Mutating a minibinder against a DUF503 protein

We start with a helical minibinder of 82 residues, which rested its first and third helices against the strands and loops of a DUF503 domain-containing protein from Pseudomonadota. Every structure and binding outcome here was computed rather than measured.

The target: MPFSRIDNLPEGTLDADVWVAVVSLHLPEAQSLKGRRALVHPIVERAAKAGFAAADLSKGDRWQRAELAFAAVGRPGSGLKDRLSLFVDDLSRDPRLALLDVALEER

The starting binder: SRLRFEKMIFNVVRAVAHAKGVKMSDDDISKVAQLLADEFVEDGISGVDEVVEIISGFTPDELRSLVRDAREEGYEVVPELQ

Here is the predicted structure of the unmutated complex.
Amino acid sequence: MPFSRIDNLPEGTLDADVWVAVVSLHLPEAQSLKGRRALVHPIVERAAKAGFAAADLSKGDRWQRAELAFAAVGRPGSGLKDRLSLFVDDLSRDPRLALLDVALEER
Amino acid sequence: SRLRFEKMIFNVVRAVAHAKGVKMSDDDISKVAQLLADEFVEDGISGVDEVVEIISGFTPDELRSLVRDAREEGYEVVPELQ
Repeated sequence: MPFSRIDNLPEGTLDADVWVAVVSLHLPEAQSLKGRRALVHPIVERAAKAGFAAADLSKGDRWQRAELAFAAVGRPGSGLKDRLSLFVDDLSRDPRLALLDVALEER
Repeated sequence: SRLRFEKMIFNVVRAVAHAKGVKMSDDDISKVAQLLADEFVEDGISGVDEVVEIISGFTPDELRSLVRDAREEGYEVVPELQ
């Protein structure tokens, strides 16, 4: 069914939470654009498996720096922020990555 | 906040040491991160790019010297860094 019709909800009360995390990473092992991509690609795949949208925002001239965005949508009260935050924190378990900064924002 | 700054330094030290083949325990990385945070604050260094550049410039021997210095200063392990 290409369209969803919500017959039993009051008008204007359809709620969803949207959260975005933007992260900066230092990748001291990266020595090329290809090297950065090899470190970033598994992160994007893990995000997708966890149910998050991911975007590689990295600039091409800083191969040892990656800028990534992750987005999630969910029901209010579903722990969405916490699940996204935990996913981001888990990136620090890879010793090849240094998590420099996280900006977490509700949209 | 100071803890967020120390955590960033912890993460950078761990990744740089790993890339350069220097074995450092999480406890030692925690102590080094606190030492560097104190020195950076004293020198007016707070920017992420400058911190990364300075730490990335340490040689393996300098990283090992930082471990010794941090142990001698008596820094305690901070669980929140790990």

Along helix 1, R4 formed a salt bridge with the target's D101, while N11 and R14 hydrogen-bonded to the target's backbone. The binder's M8, A15, H18 and A19 covered a target patch that included L100, A98, P95 and P28. From helix 3, V48 and V52 met the target's L100, D49 paired with its R62 and R65, and S56 hydrogen-bonded to its H26. Each design was built on the best one so far, the current lead.

The first design combined V12I, R14Y and V52T, and the prediction was that it might well bind far less tightly than the starting binder. It could not be placed reliably on the target. Previously, V12 had grazed the target, R14 had bonded to the backbone of its S92, and V52 had lain against its H26 and L100. Crowding, a lost hydrogen bond or a hydroxyl beside leucine could each have been responsible.

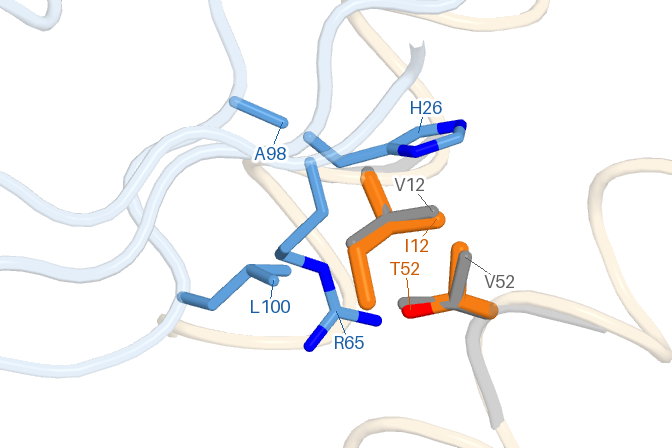
V52T and V12I are overlaid on the earlier pose near target H26, R65, A98 and L100, with old side chains gray, new ones orange and target residues blue. Only one of the repeated predictions is pictured each time, with dashes for its possible hydrogen bonds; the text goes by what most predictions agree on, which may be fewer bonds.

Next, E62D was set against the same lead, and its computed binding was inferior. Neither acid at this helix 4 position held a contact with the target, so the contacts offered no explanation.

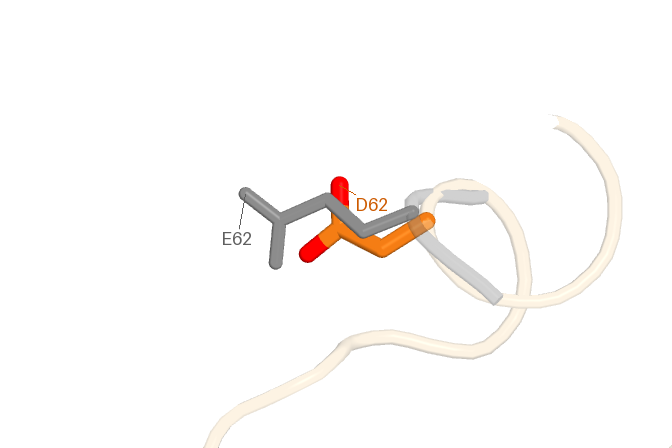
E62D is shown, with no target residue close enough to draw.

Relative to the current lead, A19Y made the predicted interaction stronger, and it was carried forward. The alanine in helix 1 had touched the target's loop residues P28 and E29. Tyrosine kept those contacts and added a hydrogen bond to the target's Q31. Its ring probably suited the proline surface while giving the hydroxyl enough reach to find a polar partner.

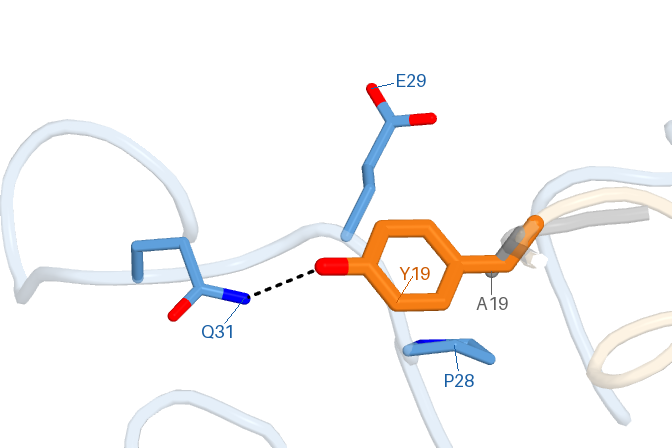
A19Y is shown with target P28, E29 and Q31.

Taken together, S56D, G57S and Q82I gave a design expected to bind more tightly, and it became the current lead. By then S56, in helix 3, only brushed the target's H26, whereas aspartate lay against it and formed a hydrogen bond. A carboxylate is a good acceptor for histidine, which could explain the gain. Positions 57 and 82 made no lasting contact, but their contributions could not be separated out.

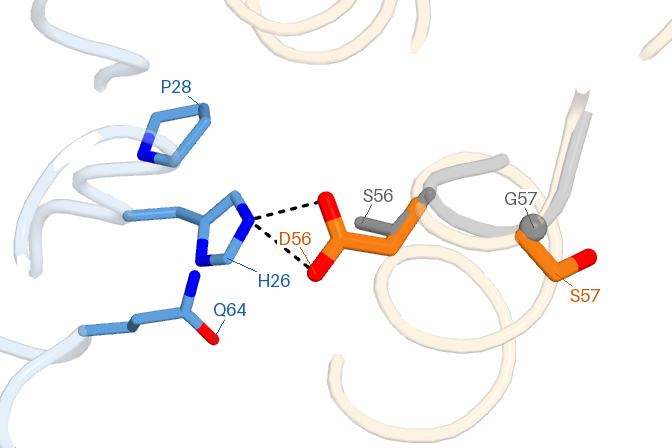
S56D and G57S are shown with target H26, P28 and Q64.

A design with N11V, A15F and H18M, all in helix 1, was compared with that lead, and its modelled binding was far inferior. No dependable pose emerged. N11 had bonded to the target's L99 backbone, which a valine side chain cannot do. A15 had fitted against the target's P28 and A98, perhaps too snugly for phenylalanine, and H18 had covered its P95 and R96.

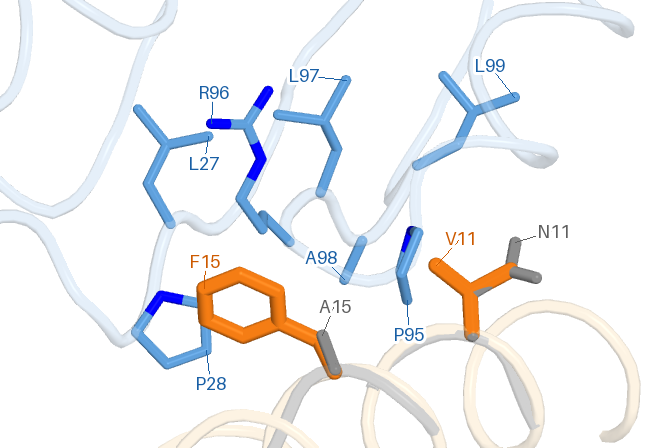
A15F and N11V are overlaid on the earlier pose near target P28, P95, A98 and L99.

M8Y, A15R and V16A made the predicted interaction much weaker, and left the binder's placement uncertain. In the lead, the flexible M8 had rested on the target's L100, and V16 had skimmed its P28. A rigid ring might have fitted poorly at position 8, as might a long, charged arginine in the space A15 had occupied.

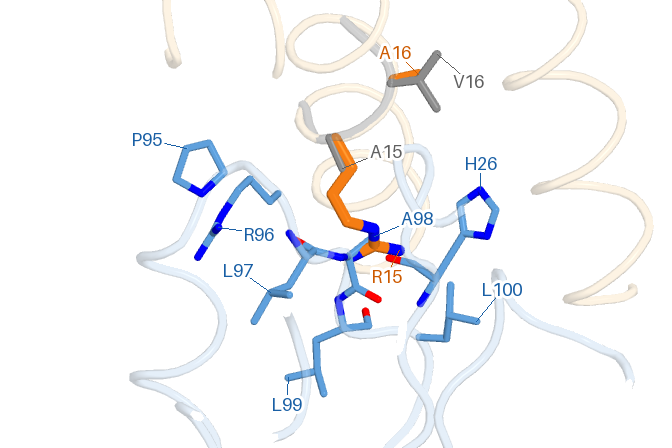
A15R and V16A are overlaid on the earlier pose near target H26 and P95 through L100.

Taken alone, F58Y was predicted to bind more tightly than the current lead, and it was kept. Neither ring at this binder loop position steadily touched the target. An effect on the binder's own shape was possible, but the contacts did not show a cause.

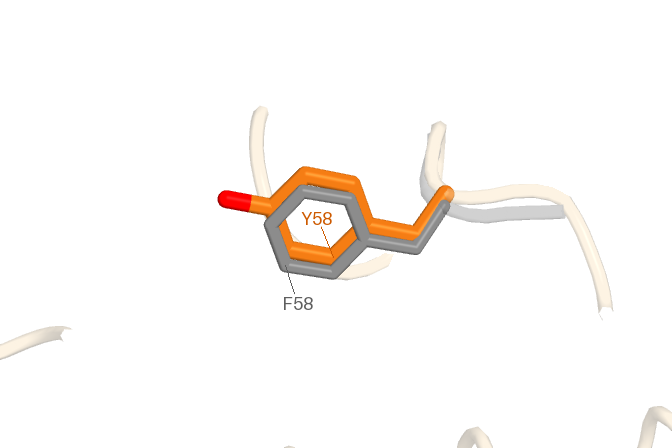
F58Y is shown, with no target residue within drawing distance.

When R4F, N11E and V16W were set against the new lead, computed binding was far inferior. E11 retained the bond to the target's L99 backbone and added one to its S92, while W16 lay on its P28. However, F4 merely leaned on the target's D101, where arginine had made a salt bridge. Losing that charge pair may have mattered, though any of the three mutations could have contributed.

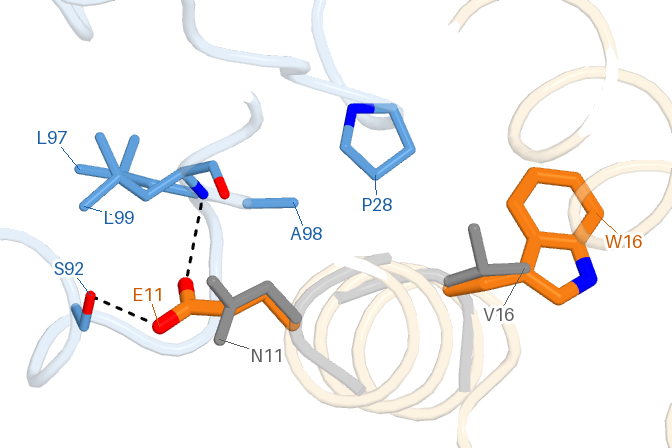
N11E and V16W are shown with target P28, S92, L97, A98 and L99.

E50R made the modelled interaction neither stronger nor weaker, and was not kept. This helix 3 position had no steady partner on the target with either charge.

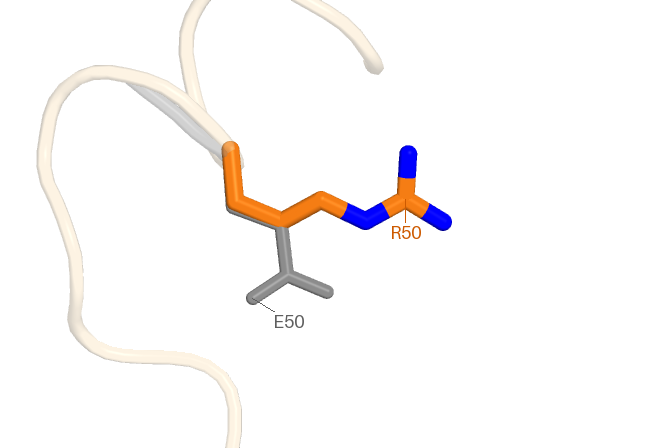
E50R is shown, with no target residue near enough to include.

The design with V12I, A15K and D56Q was expected to bind far less tightly than the current lead. It had no trustworthy pose, so we can reason only from the old contacts. Isoleucine added bulk near the target's A98 and L100, lysine replaced the small alanine beside its P28, and glutamine removed the charge facing its H26.

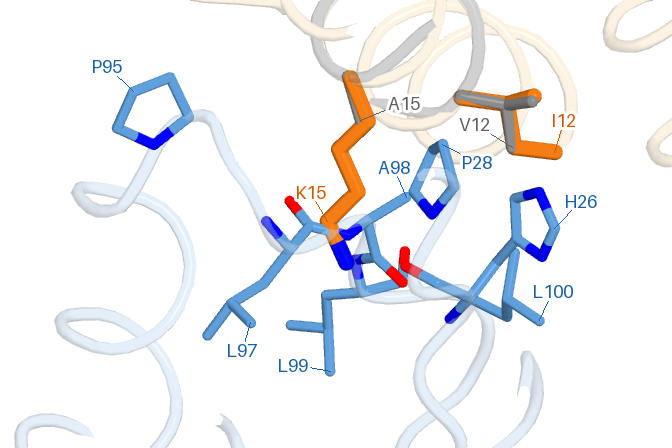
A15K and V12I are overlaid on the earlier pose near target H26, P28, A98 and L100.

D49H was weighed against the current lead, and its predicted binding was inferior. From helix 3, aspartate had formed salt bridges with the target's R62 and R65, whereas histidine managed only a hydrogen bond to that R62. This isolated mutation suggested that the arginines preferred a negative charge to a merely polar neighbor.

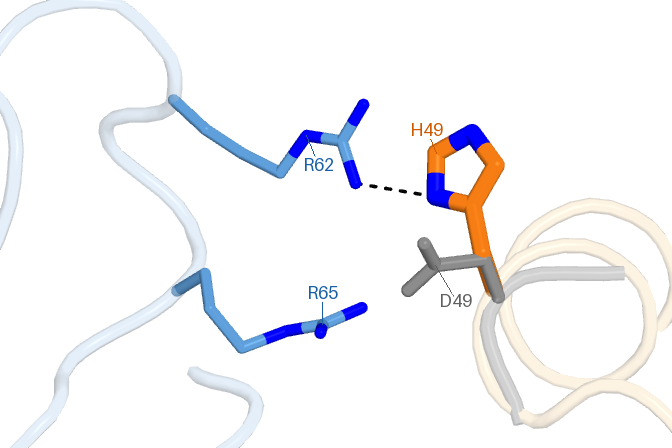
D49H is shown with target R62 and R65.

Relative to the current lead, R71I left the computed interaction about the same, so the lead stood. Neither side chain at this helix 4 position engaged the target.

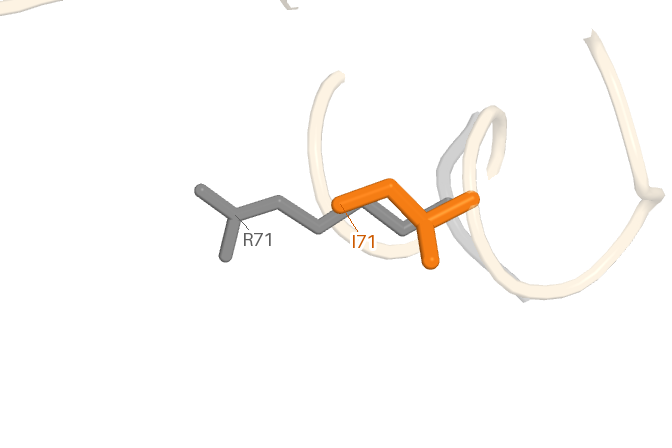
R71I is shown, with no target residue in range.

R4H, A15D and V52E gave a design that, by prediction, might well bind far less tightly. Its pose was unresolved. Histidine was probably a poor substitute for arginine opposite the target's D101. The two acids also replaced residues that had covered the target's nonpolar P28, A98 and L100, where burying a charge would likely be costly.

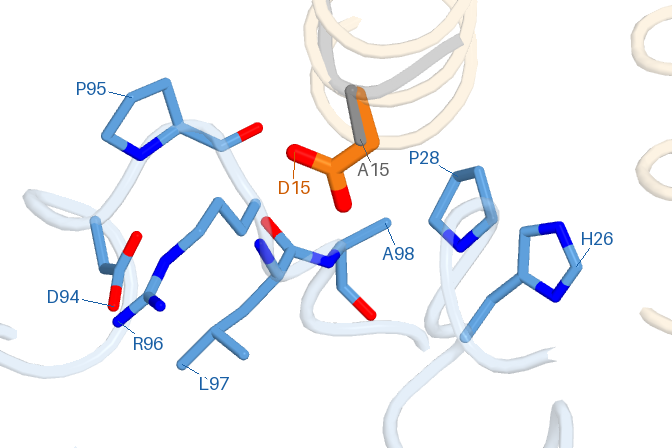
A15D is overlaid on the earlier pose near target H26, P28 and D94 through A98.

Set against the current lead, a design with A15V, V52H and D56S showed far inferior modelled binding, again without a reliable pose. Valine added branching beside the target's A98, histidine brought a polar ring toward its L100, and serine replaced the aspartate bonded to its H26. Every replacement of A15 had accompanied a large loss, hinting at a tight space, but none had been made alone.

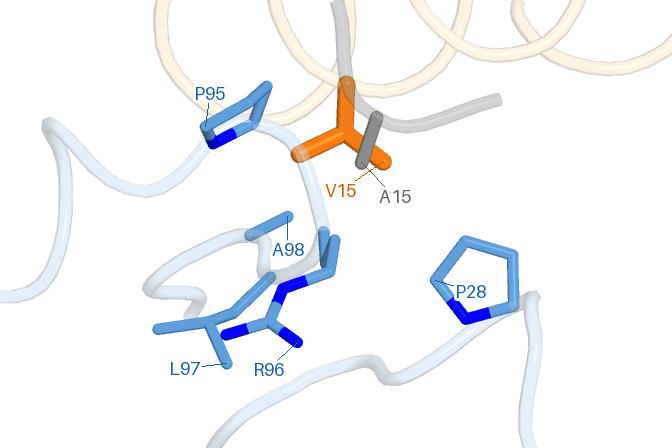
A15V is shown with target P28 and P95 through A98.

Together, K23D, E39K and R71I made the predicted interaction stronger, and this design became the current lead. The mutations lay in a loop, helix 2 and helix 4, respectively, and none contacted the target steadily before or after. Elsewhere, D56 lost its packing against the target's H26 but kept the hydrogen bond. R71I alone had changed little, pointing to the other two mutations or the combination, although the contacts left the gain unexplained.

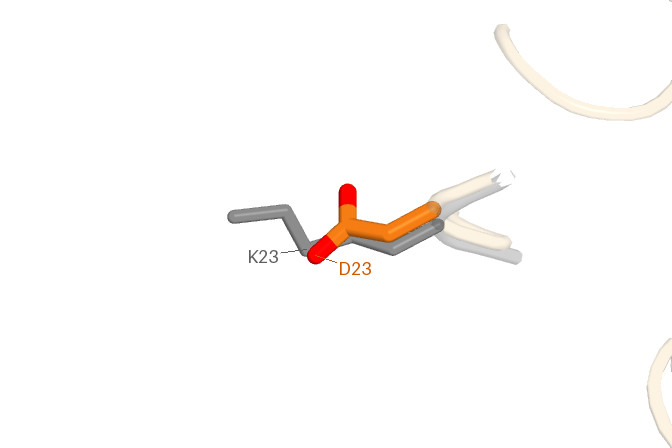
K23D is shown, with no target residue close enough to appear.

On its own, R4K was expected to bind about as tightly as the current lead, and was not adopted. Lysine preserved the salt bridge to the target's D101, suggesting that either positive side chain served there.

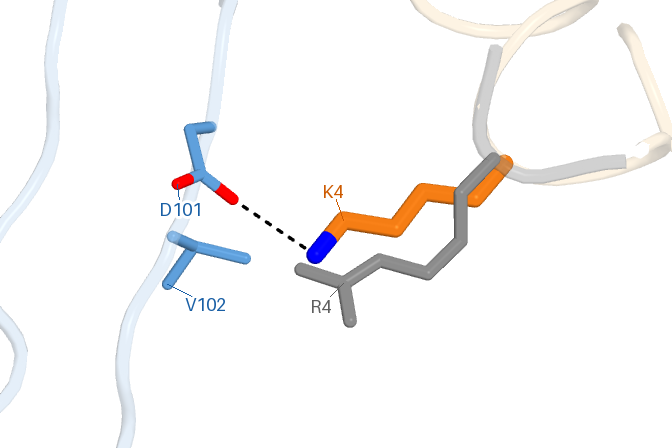
R4K is shown with target D101 and V102.

The best design overall therefore carried A19Y, K23D, E39K, S56D, G57S, F58Y, R71I and Q82I. Its interface was confidently modelled, and its predicted binding was far better than at the start.

Its sequence: SRLRFEKMIFNVVRAVAHYKGVDMSDDDISKVAQLLADKFVEDGISGVDEVVEIIDSYTPDELRSLVRDAIEEGYEVVPELI

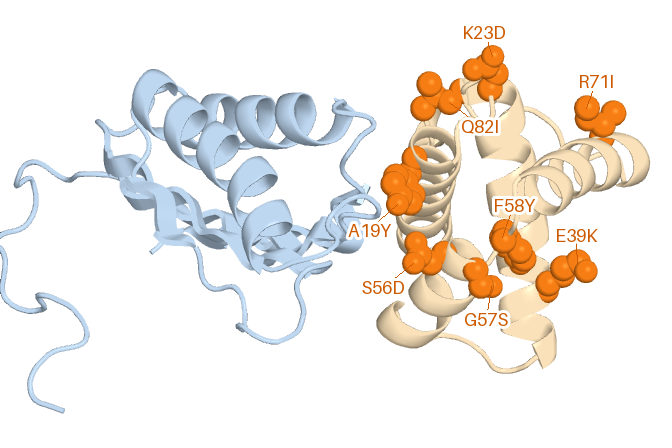
The whole final complex is shown with the target pale blue, the binder pale orange and the mutated side chains as orange spheres.

So what did this target want? The predictions favored a positive charge at binder position 4 for the target's D101, an acid at 49 for its R62 and R65, and tyrosine at 19 for its P28, E29 and Q31. Less directly, they supported aspartate at 56 facing the target's H26, and hydrogen bonds from N11 and R14 to its backbone. Tyrosine at 58 also helped without any steady contact.

At the center, the favored designs kept the binder's nonpolar M8, V12, A15, V48 and V52 over the target's P28, A98 and L100, with binder H18 alongside. The predictions argued against giving up the acid at 49 or shortening the binder's E62 and, on the evidence of combined mutations, against bulk or charge at 15 and polar side chains at 52.